Side-chain edits in a minibinder against an Enterobacterales DNA-packaging protein

The target was a DNA-packaging protein from Enterobacterales.

Target sequence: MIELVTLGEVKDHCRIDGDYSDNDLLGKIRAASSAIIRFCQGSRDKIVDANNRPLESEECSLAREATLRLVTKLYRDPDGATMRDLKQGELPFDVTMLIWDLRLPTIL

Starting minibinder sequence: SNFDYKKAIDFLKKNSKDEYKFLKKMAEHLKKSLEEGDEKEVSFVARMIGRFLKHVVKKYGLDIPVDDFSKEEKIELADDMLEYFEKQ

Computed backbone of the complex, before any changes:
Amino acid sequence: MIELVTLGEVKDHCRIDGDYSDNDLLGKIRAASSAIIRFCQGSRDKIVDANNRPLESEECSLAREATLRLVTKLYRDPDGATMRDLKQGELPFDVTMLIWDLRLPTIL
Amino acid sequence: SNFDYKKAIDFLKKNSKDEYKFLKKMAEHLKKSLEEGDEKEVSFVARMIGRFLKHVVKKYGLDIPVDDFSKEEKIELADDMLEYFEKQ
């Protein structure tokens, strides 16, 4: 399981107090992280290490922001357009604009 | 040196409709963020436009100057780009 953002980061961003949503948020973090990594497959080695831990790179910084936006959308509107897009393998524009160029293979 | 986004737009219109559309969507999003007063999003979108234009220059081997946008340039960028898109 890949987690590009922490539970604490999501809670701070969404201004969530307490632990009552922790399991639901972790599920969303994992789903969003998986979707972002799948989108950025060509840049995976610039985003996570061999243990699937986030790296200290600009690529990872953008992937983490994209993940945070995606989790926020899923949290605020769990049955809305974002969930329908994900089921069709699609990401919202304000997510893809951050990571568009991360889909491309690294030049050797 | 200034970034010549007009040359990049002209090139993309002729050579990559998908990238042309994507750049236009970013310009539209930048303008919307400016109208809403969302300064954090304005900074992100302007950075992504710059990053995307640098990507286009590198991908296609274009001889176009590449620079970062100032805060003032980020504000003017959306209107200038959208006006140019409408002339296409």
């Amino acid at each position: 399981m890949i987690e590009l953002v922490t539970l604490g980061e999501v809670k701070d961003h969404c201004r969530i107090d307490g632990d009552y949503s922790d399991n639901d948020l972790l599920g969303k973090i994992r789903a969003a992280s998986s979707a972002i990594i799948r989108f950025c497959q060509g840049s995976r080695d610039k985003i996570v290490d061999a243990n699937n831990r986030p790296l200290e790179s600009e690529e990872c910084s953008l992937a983490r922001e994209a993940t945070l936006r995606l989790v926020t959308k899923l949290y605020r509107d769990p049955d809305g357009a974002t969930m329908r897009d994900l089921k069709q393998g699609e990401l919202p524009f304000d997510v893809t604009m951050l990571i568009w160029d991360l889909r491309l293979p690294t030049i050797l | 040196s200034n970034f010549d986004y007009k040359k990049a737009i002209d090139f993309l219109k002729k050579n990559s409709k998908d990238e042309y559309k994507f750049l236009k969507k970013m310009a539209e999003h930048l303008k919307k963020s400016l109208e809403e007063g969302d300064e954090k999003e304005v900074s992100f979108v302007a950075r992504m436009i710059g990053r995307f234009l640098k990507h286009v220059v590198k991908k296609y081997g274009l001889d176009i100057p590449v620079d970062d946008f100032s805060k003032e340039e980020k504000i003017e960028l959306a209107d200038d780009m959208l006006e140019y898109f409408e002339k296409q």

All structures and binding effects described here were predicted by a model, and experiments might show otherwise.

1. The first mutant, M26A, shortened a methionine in binder helix 2 that lay against target Phe93 and Met97. It scored below the starting design, which remained the current lead. Ala26 only grazed Phe93, suggesting that a methyl group was too short to cover this hydrophobic patch.

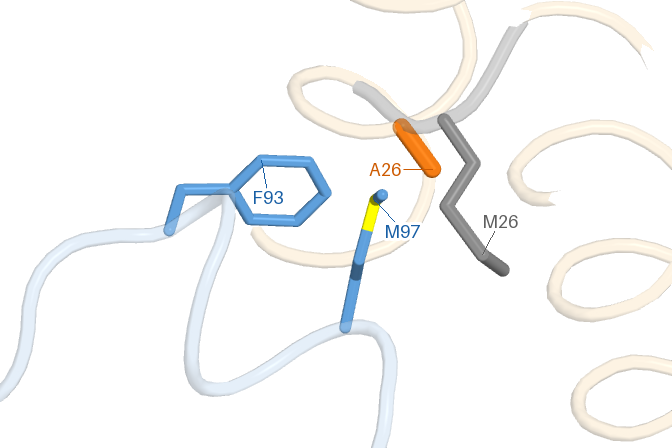
M26A beside target Phe93 and Met97, with the old side chain in gray, the new one in orange and target residues in blue. Only one of the repeated predictions is pictured each time, with dashes for its possible hydrogen bonds; the text goes by what most predictions agree on, which may be fewer bonds.

2. M26R/R47K/M48R changed Met26 and two residues of binder helix 3: Arg47, salt-bridged to target Glu58, and Met48, which contacted target Leu62, Met97 and Leu98. The modelled interface deteriorated sharply, and the binder could not be placed reliably. Burying two charges against nonpolar residues was a plausible cause, although no edit was isolated.

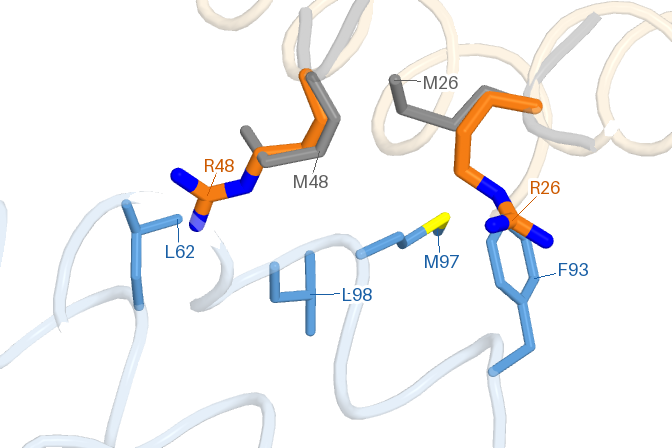
M48R and M26R overlaid on the current lead's pose, with target Leu62, Phe93, Met97 and Leu98.

3. In K25R/M48L, the edits fell on binder Lys25, which rested on target Phe93 from helix 2, and on Met48. The mutant came out behind in the prediction. Arg25 kept the Phe93 contact, while Leu48 retained target Met97 and Leu98 but lost Leu62. Binder Phe44 gained target Arg69 and Leu98, and binder Arg51 stopped packing against target Asp101. Leucine may have lacked the reach of methionine.

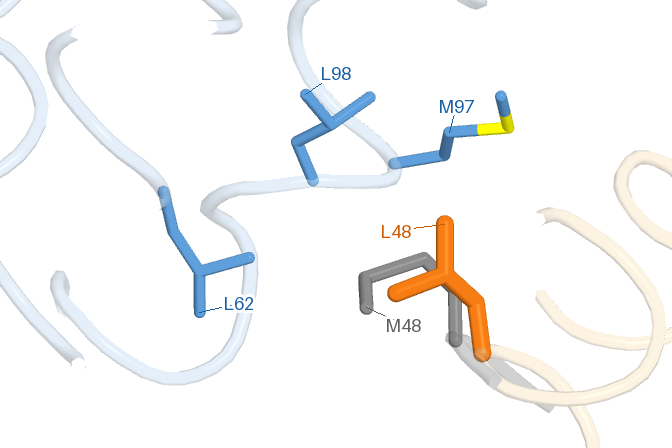
M48L with target Leu62, Met97 and Leu98.

4. M26W put an indole ring where the binder's methionine had met target Phe93 and Met97. The edit was predicted to be very harmful and left no dependable binding arrangement. Taken with the alanine result, this suggested that the site needed a side chain of some length but could not accommodate a bulky, rigid one.

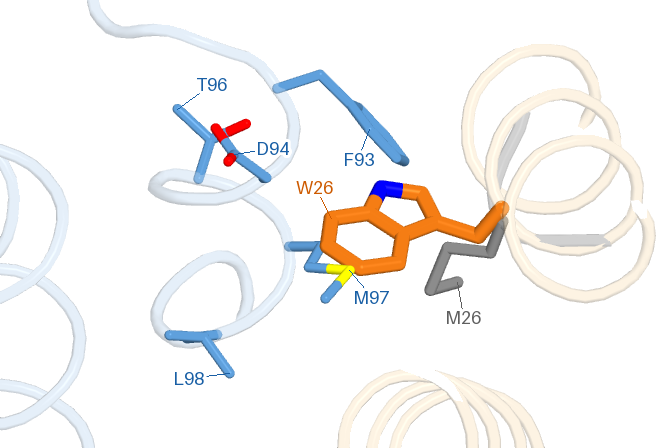
M26W overlaid on the current lead's pose, with target Phe93, Asp94, Thr96, Met97 and Leu98.

5. F22R/R51E/F52Y altered both contacting helices. Binder Phe22 had touched target Phe93, Met97 and Trp100, binder Arg51 had paired with target Glu58 and Asp101, and binder Phe52 had leaned on Trp100. The mutant scored below the current lead and docked differently. Arg22 bridged to Asp101 and hydrogen-bonded to the Met97 backbone, Glu51 met Phe93, and Tyr52 met Phe93 and Met97. Moving the positive charge between helices may have encouraged the rearrangement.

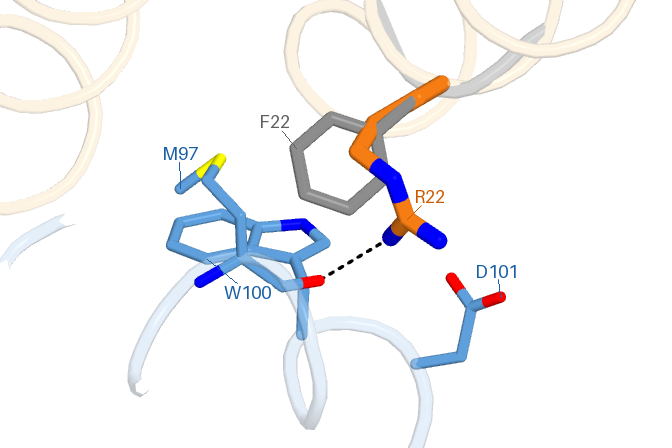
F22R with target Met97, Trp100 and Asp101, the earlier binder superposed on the mutant's pose.

6. M26Y/E41F placed aromatic rings at binder Met26, over target Phe93 and Met97, and at Glu41 in helix 3, the salt-bridge partner of target Arg69. This pair came out far behind in the prediction, without a credible docking. Tyrosine may have crowded the site as tryptophan appeared to, though removal of the acid could also have contributed.

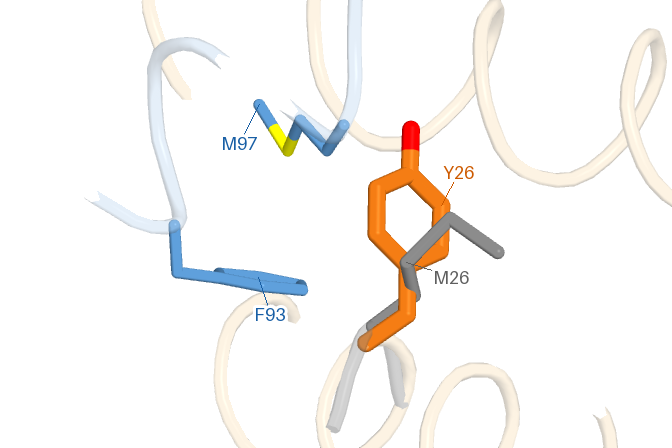
M26Y overlaid on the current lead's pose, with target Phe93 and Met97.

7. F44L/R51E/K58T lay entirely in binder helix 3, where Phe44 contacted target Glu65, Arg51 paired with target Glu58 and Asp101, and Lys58 brushed target Ile107. The mutant scored far below the current lead, and its placement was uncertain. Glutamate facing two target acids would be expected to repel them, consistent with both mutants containing R51E, although neither tested it alone.

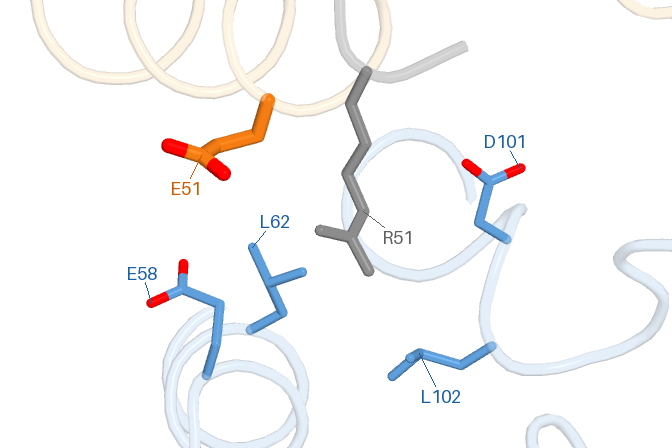
R51E with target Glu58, Leu62, Asp101 and Leu102.

8. E41Y/F44Q replaced the binder residues that met target Arg69 and Glu65, respectively. The modelled interface deteriorated. The binder settled in another orientation, with Tyr41 against target Ile107 and Gln44 just reaching target Arg103. Losing a charge pair and a nonpolar ring together may have loosened this end of helix 3 from its site.

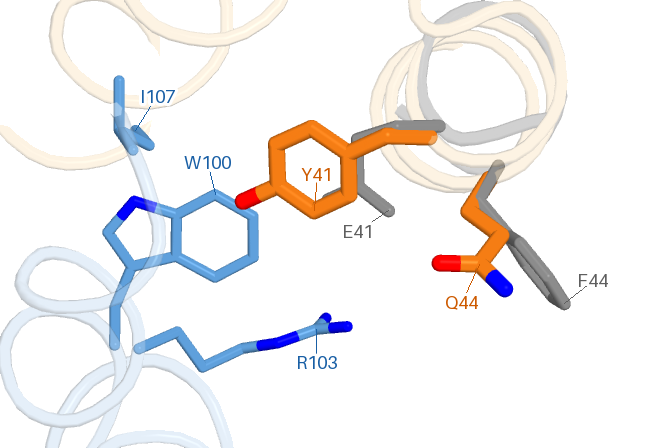
E41Y and F44Q with target Trp100, Arg103 and Ile107, the earlier binder superposed on the mutant's pose.

9. M26L/H29M/F52I changed binder Met26 and His29, which shared target Phe93 and Met97, and binder Phe52, which adjoined target Trp100. The combination was predicted to be strongly harmful, and no well-defined complex emerged. All the replacements were nonpolar, so shape probably mattered as well as hydrophobicity.

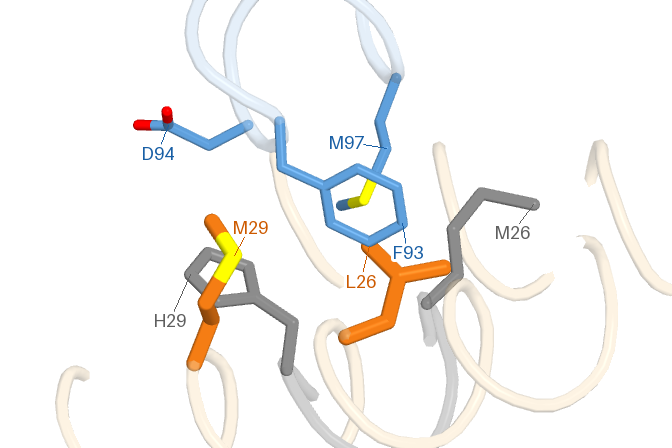
H29M and M26L with target Phe93, Asp94 and Met97.

10. K25W/V45W introduced tryptophans at binder Lys25, beside target Phe93, and at Val45 in helix 3, against target Met97. The prediction put this mutant far behind and gave it no reliable position. An indole may have been too large for the space that valine occupied, but the two edits could not be separated.

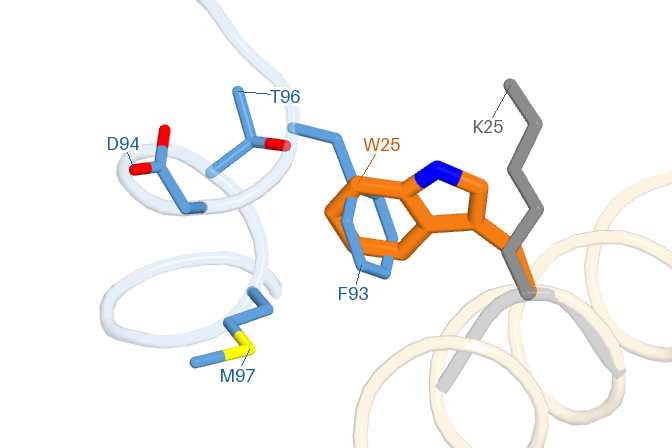
K25W overlaid on the current lead's pose, with target Phe93, Asp94, Thr96 and Met97.

11. E19D/K25R/H55I involved binder Glu19 in helix 2, which had no stable target contact, Lys25 on target Phe93, and His55 in helix 3, on target Asp101 and Leu104. The modelled interface improved, and this mutant became the current lead. Asp19 hydrogen-bonded to target Trp100 and formed a salt bridge with target Arg103, Arg25 stayed on Phe93, and Ile55 kept only Asp101. Binder Phe22 gained target Thr96, and binder Phe44 exchanged target Glu65 for Arg69 and Asp94, while binder His29 and Glu41 lost target Met97 and Arg69, respectively. The shorter acid may have positioned its carboxylate better, but credit belonged to the three edits jointly.

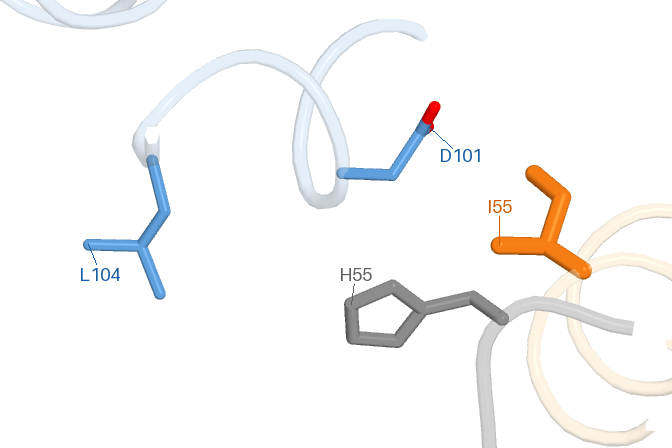
H55I with target Asp101 and Leu104.

12. F22W/F44W/R51W placed tryptophan at three binder positions. In the current lead, Phe22 touched target Phe93, Thr96, Met97 and Trp100; Phe44 touched target Arg69, Asp94, Met97 and Leu98; and Arg51 met target Leu62 and Asp101. The mutant scored far below that design and could not be docked with confidence. Overfilling two well-packed sites while removing a salt bridge was a likely explanation.

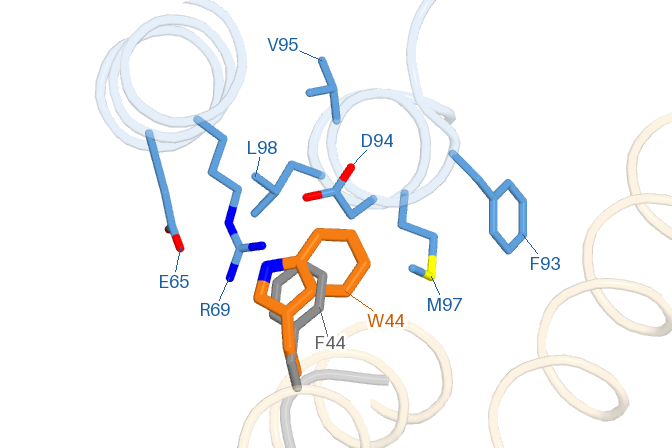
F44W overlaid on the current lead's pose, with target Glu65, Arg69, Asp94, Met97 and Leu98 among the residues drawn.

13. V45I/M81V combined an edit at binder Val45, against target Met97, with one at Met81 in helix 4, which made no lasting target contact. It came out ahead in the prediction, and both edits were carried forward. Ile45 remained on Met97, and Val81 still had no steady partner. Binder His29 regained Met97, and binder Glu41 recovered its bridge to target Arg69, though close to the like charge of target Asp94. Binder Asp19 lost target Arg103. The extra carbon at position 45 may have tightened the packing, but an indirect effect of Val81 could not be excluded.

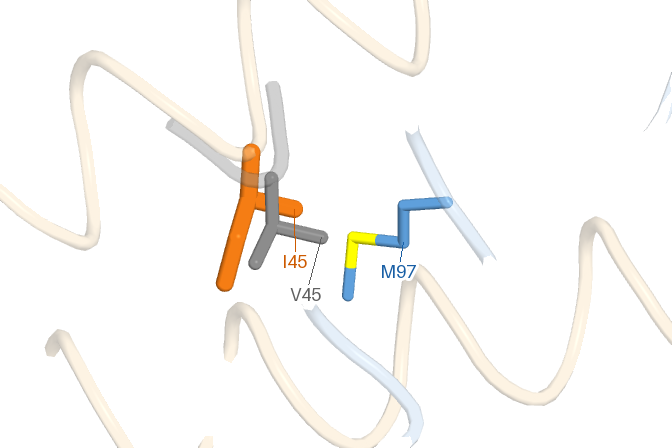
V45I with target Met97.

14. D19Y/H29F/I45E replaced binder Asp19, hydrogen-bonded to target Trp100, His29, on target Phe93 and Met97, and Ile45, also on Met97. The mutant came out about level in the prediction, and the current lead was kept. The binder had shifted, with Tyr19 on Met97, Glu45 on Trp100, and Phe29 on target Trp100, Leu104 and Ile107. The tie therefore said little about how these residues would suit the original arrangement.

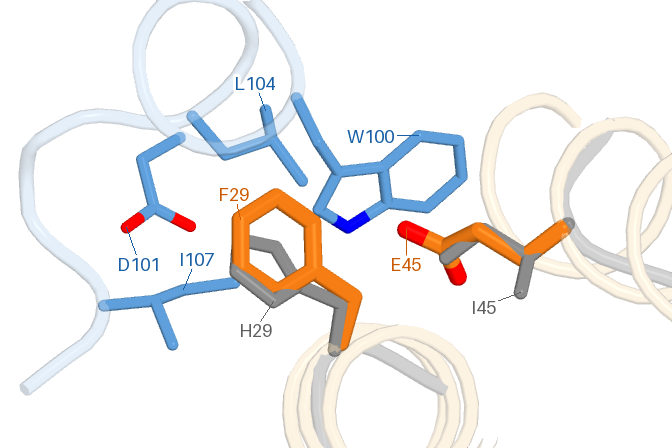
H29F and I45E with target Trp100, Asp101, Leu104 and Ile107, the earlier binder superposed on the mutant's pose.

15. R47M removed the charge of binder Arg47, which in the current lead paired with target Glu65. This edit was predicted to be harmful. Met47 found no consistent partner. Binder Phe44 traded target Asp94 for Glu65, binder Met48 gained target Leu62, binder Glu41 moved clear of Asp94, and binder Asp19 lost its hydrogen bond to target Trp100. The added packing apparently did not compensate for the lost polar interactions.

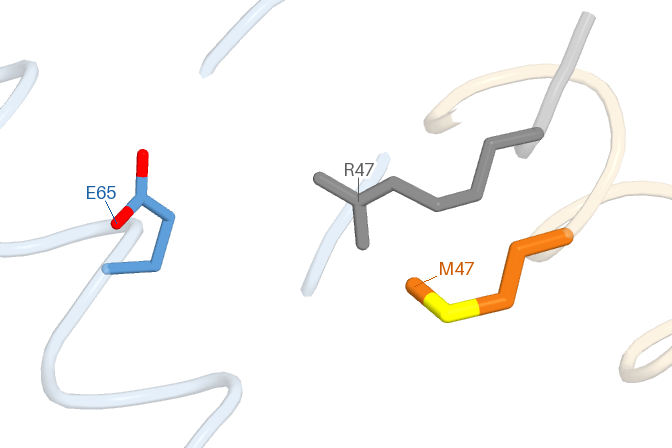
R47M with target Glu65.

16. D18W/F22I edited binder helix 2, where Asp18 only skimmed target Trp100 and Phe22 spanned target Phe93, Met97 and Trp100. The modelled interface deteriorated severely, leaving the binder's position unresolved. Isoleucine probably could not cover the surface that the phenyl ring had, although the added tryptophan might also have interfered.

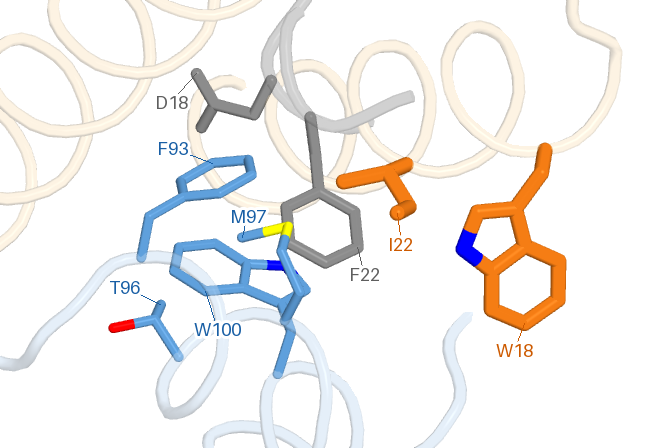
F22I and D18W with target Phe93, Thr96, Met97 and Trp100.

17. H29Y exchanged the binder's imidazole over target Phe93 and Met97 for a phenol. The mutant scored above the current lead and replaced it. Tyr29 preserved both contacts and also reached target Asp94. The gain could be assigned to this single edit, and probably arose because the longer aromatic side chain covered more of the target helix.

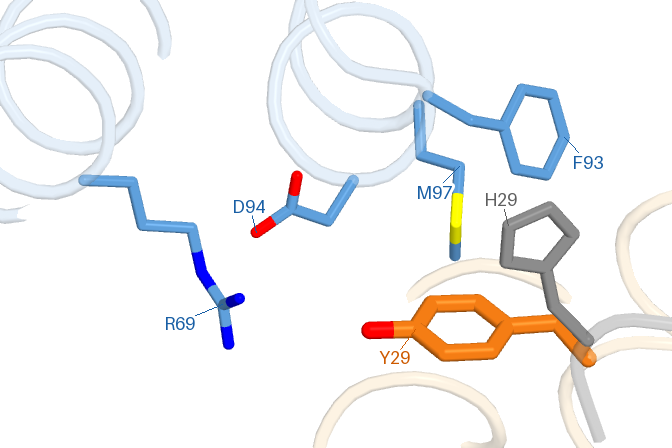
H29Y with target Arg69, Phe93, Asp94 and Met97.

The best design overall carried E19D/K25R/H29Y/V45I/H55I/M81V and came out far ahead of the starting design in the prediction, with a confidently modelled interface.

Final sequence: SNFDYKKAIDFLKKNSKDDYKFLKRMAEYLKKSLEEGDEKEVSFIARMIGRFLKIVVKKYGLDIPVDDFSKEEKIELADDVLEYFEKQ

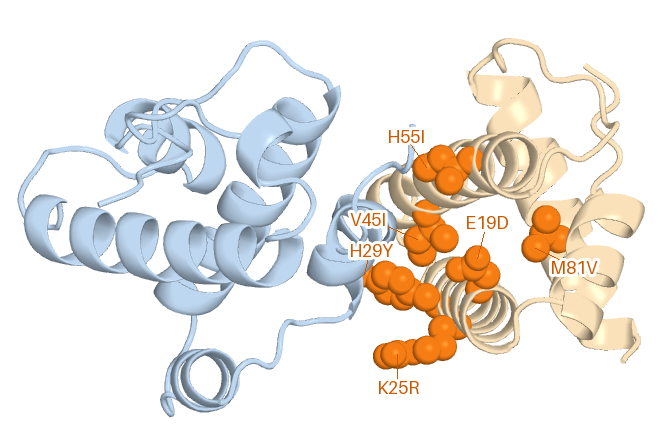
The final complex, with the target in pale blue, the binder in pale orange and side chains that differ from the start as orange spheres.

The predictions favored close nonpolar packing over target Phe93, Met97, Leu98 and Trp100. The binder supplied this through phenyl rings at positions 22, 44 and 52, flexible methionines at 26 and 48, a medium-sized aliphatic residue at 45 and tyrosine at 29. Around that core, they favored complementary charges, with binder Arg47 and Arg51 facing target Glu65, Glu58 and Asp101, and binder Glu41 facing target Arg69. Binder Asp19, hydrogen-bonded to target Trp100, was favored in company with Arg25 and Ile55. Single edits supported only the preferences at positions 26, 29 and 47, and the rest were inferred from combinations. Within this binding arrangement, the predictions argued against shrinking Met26 or making it aromatic, adding tryptophan or charge to the core, and removing the positive charges that faced the target's acids.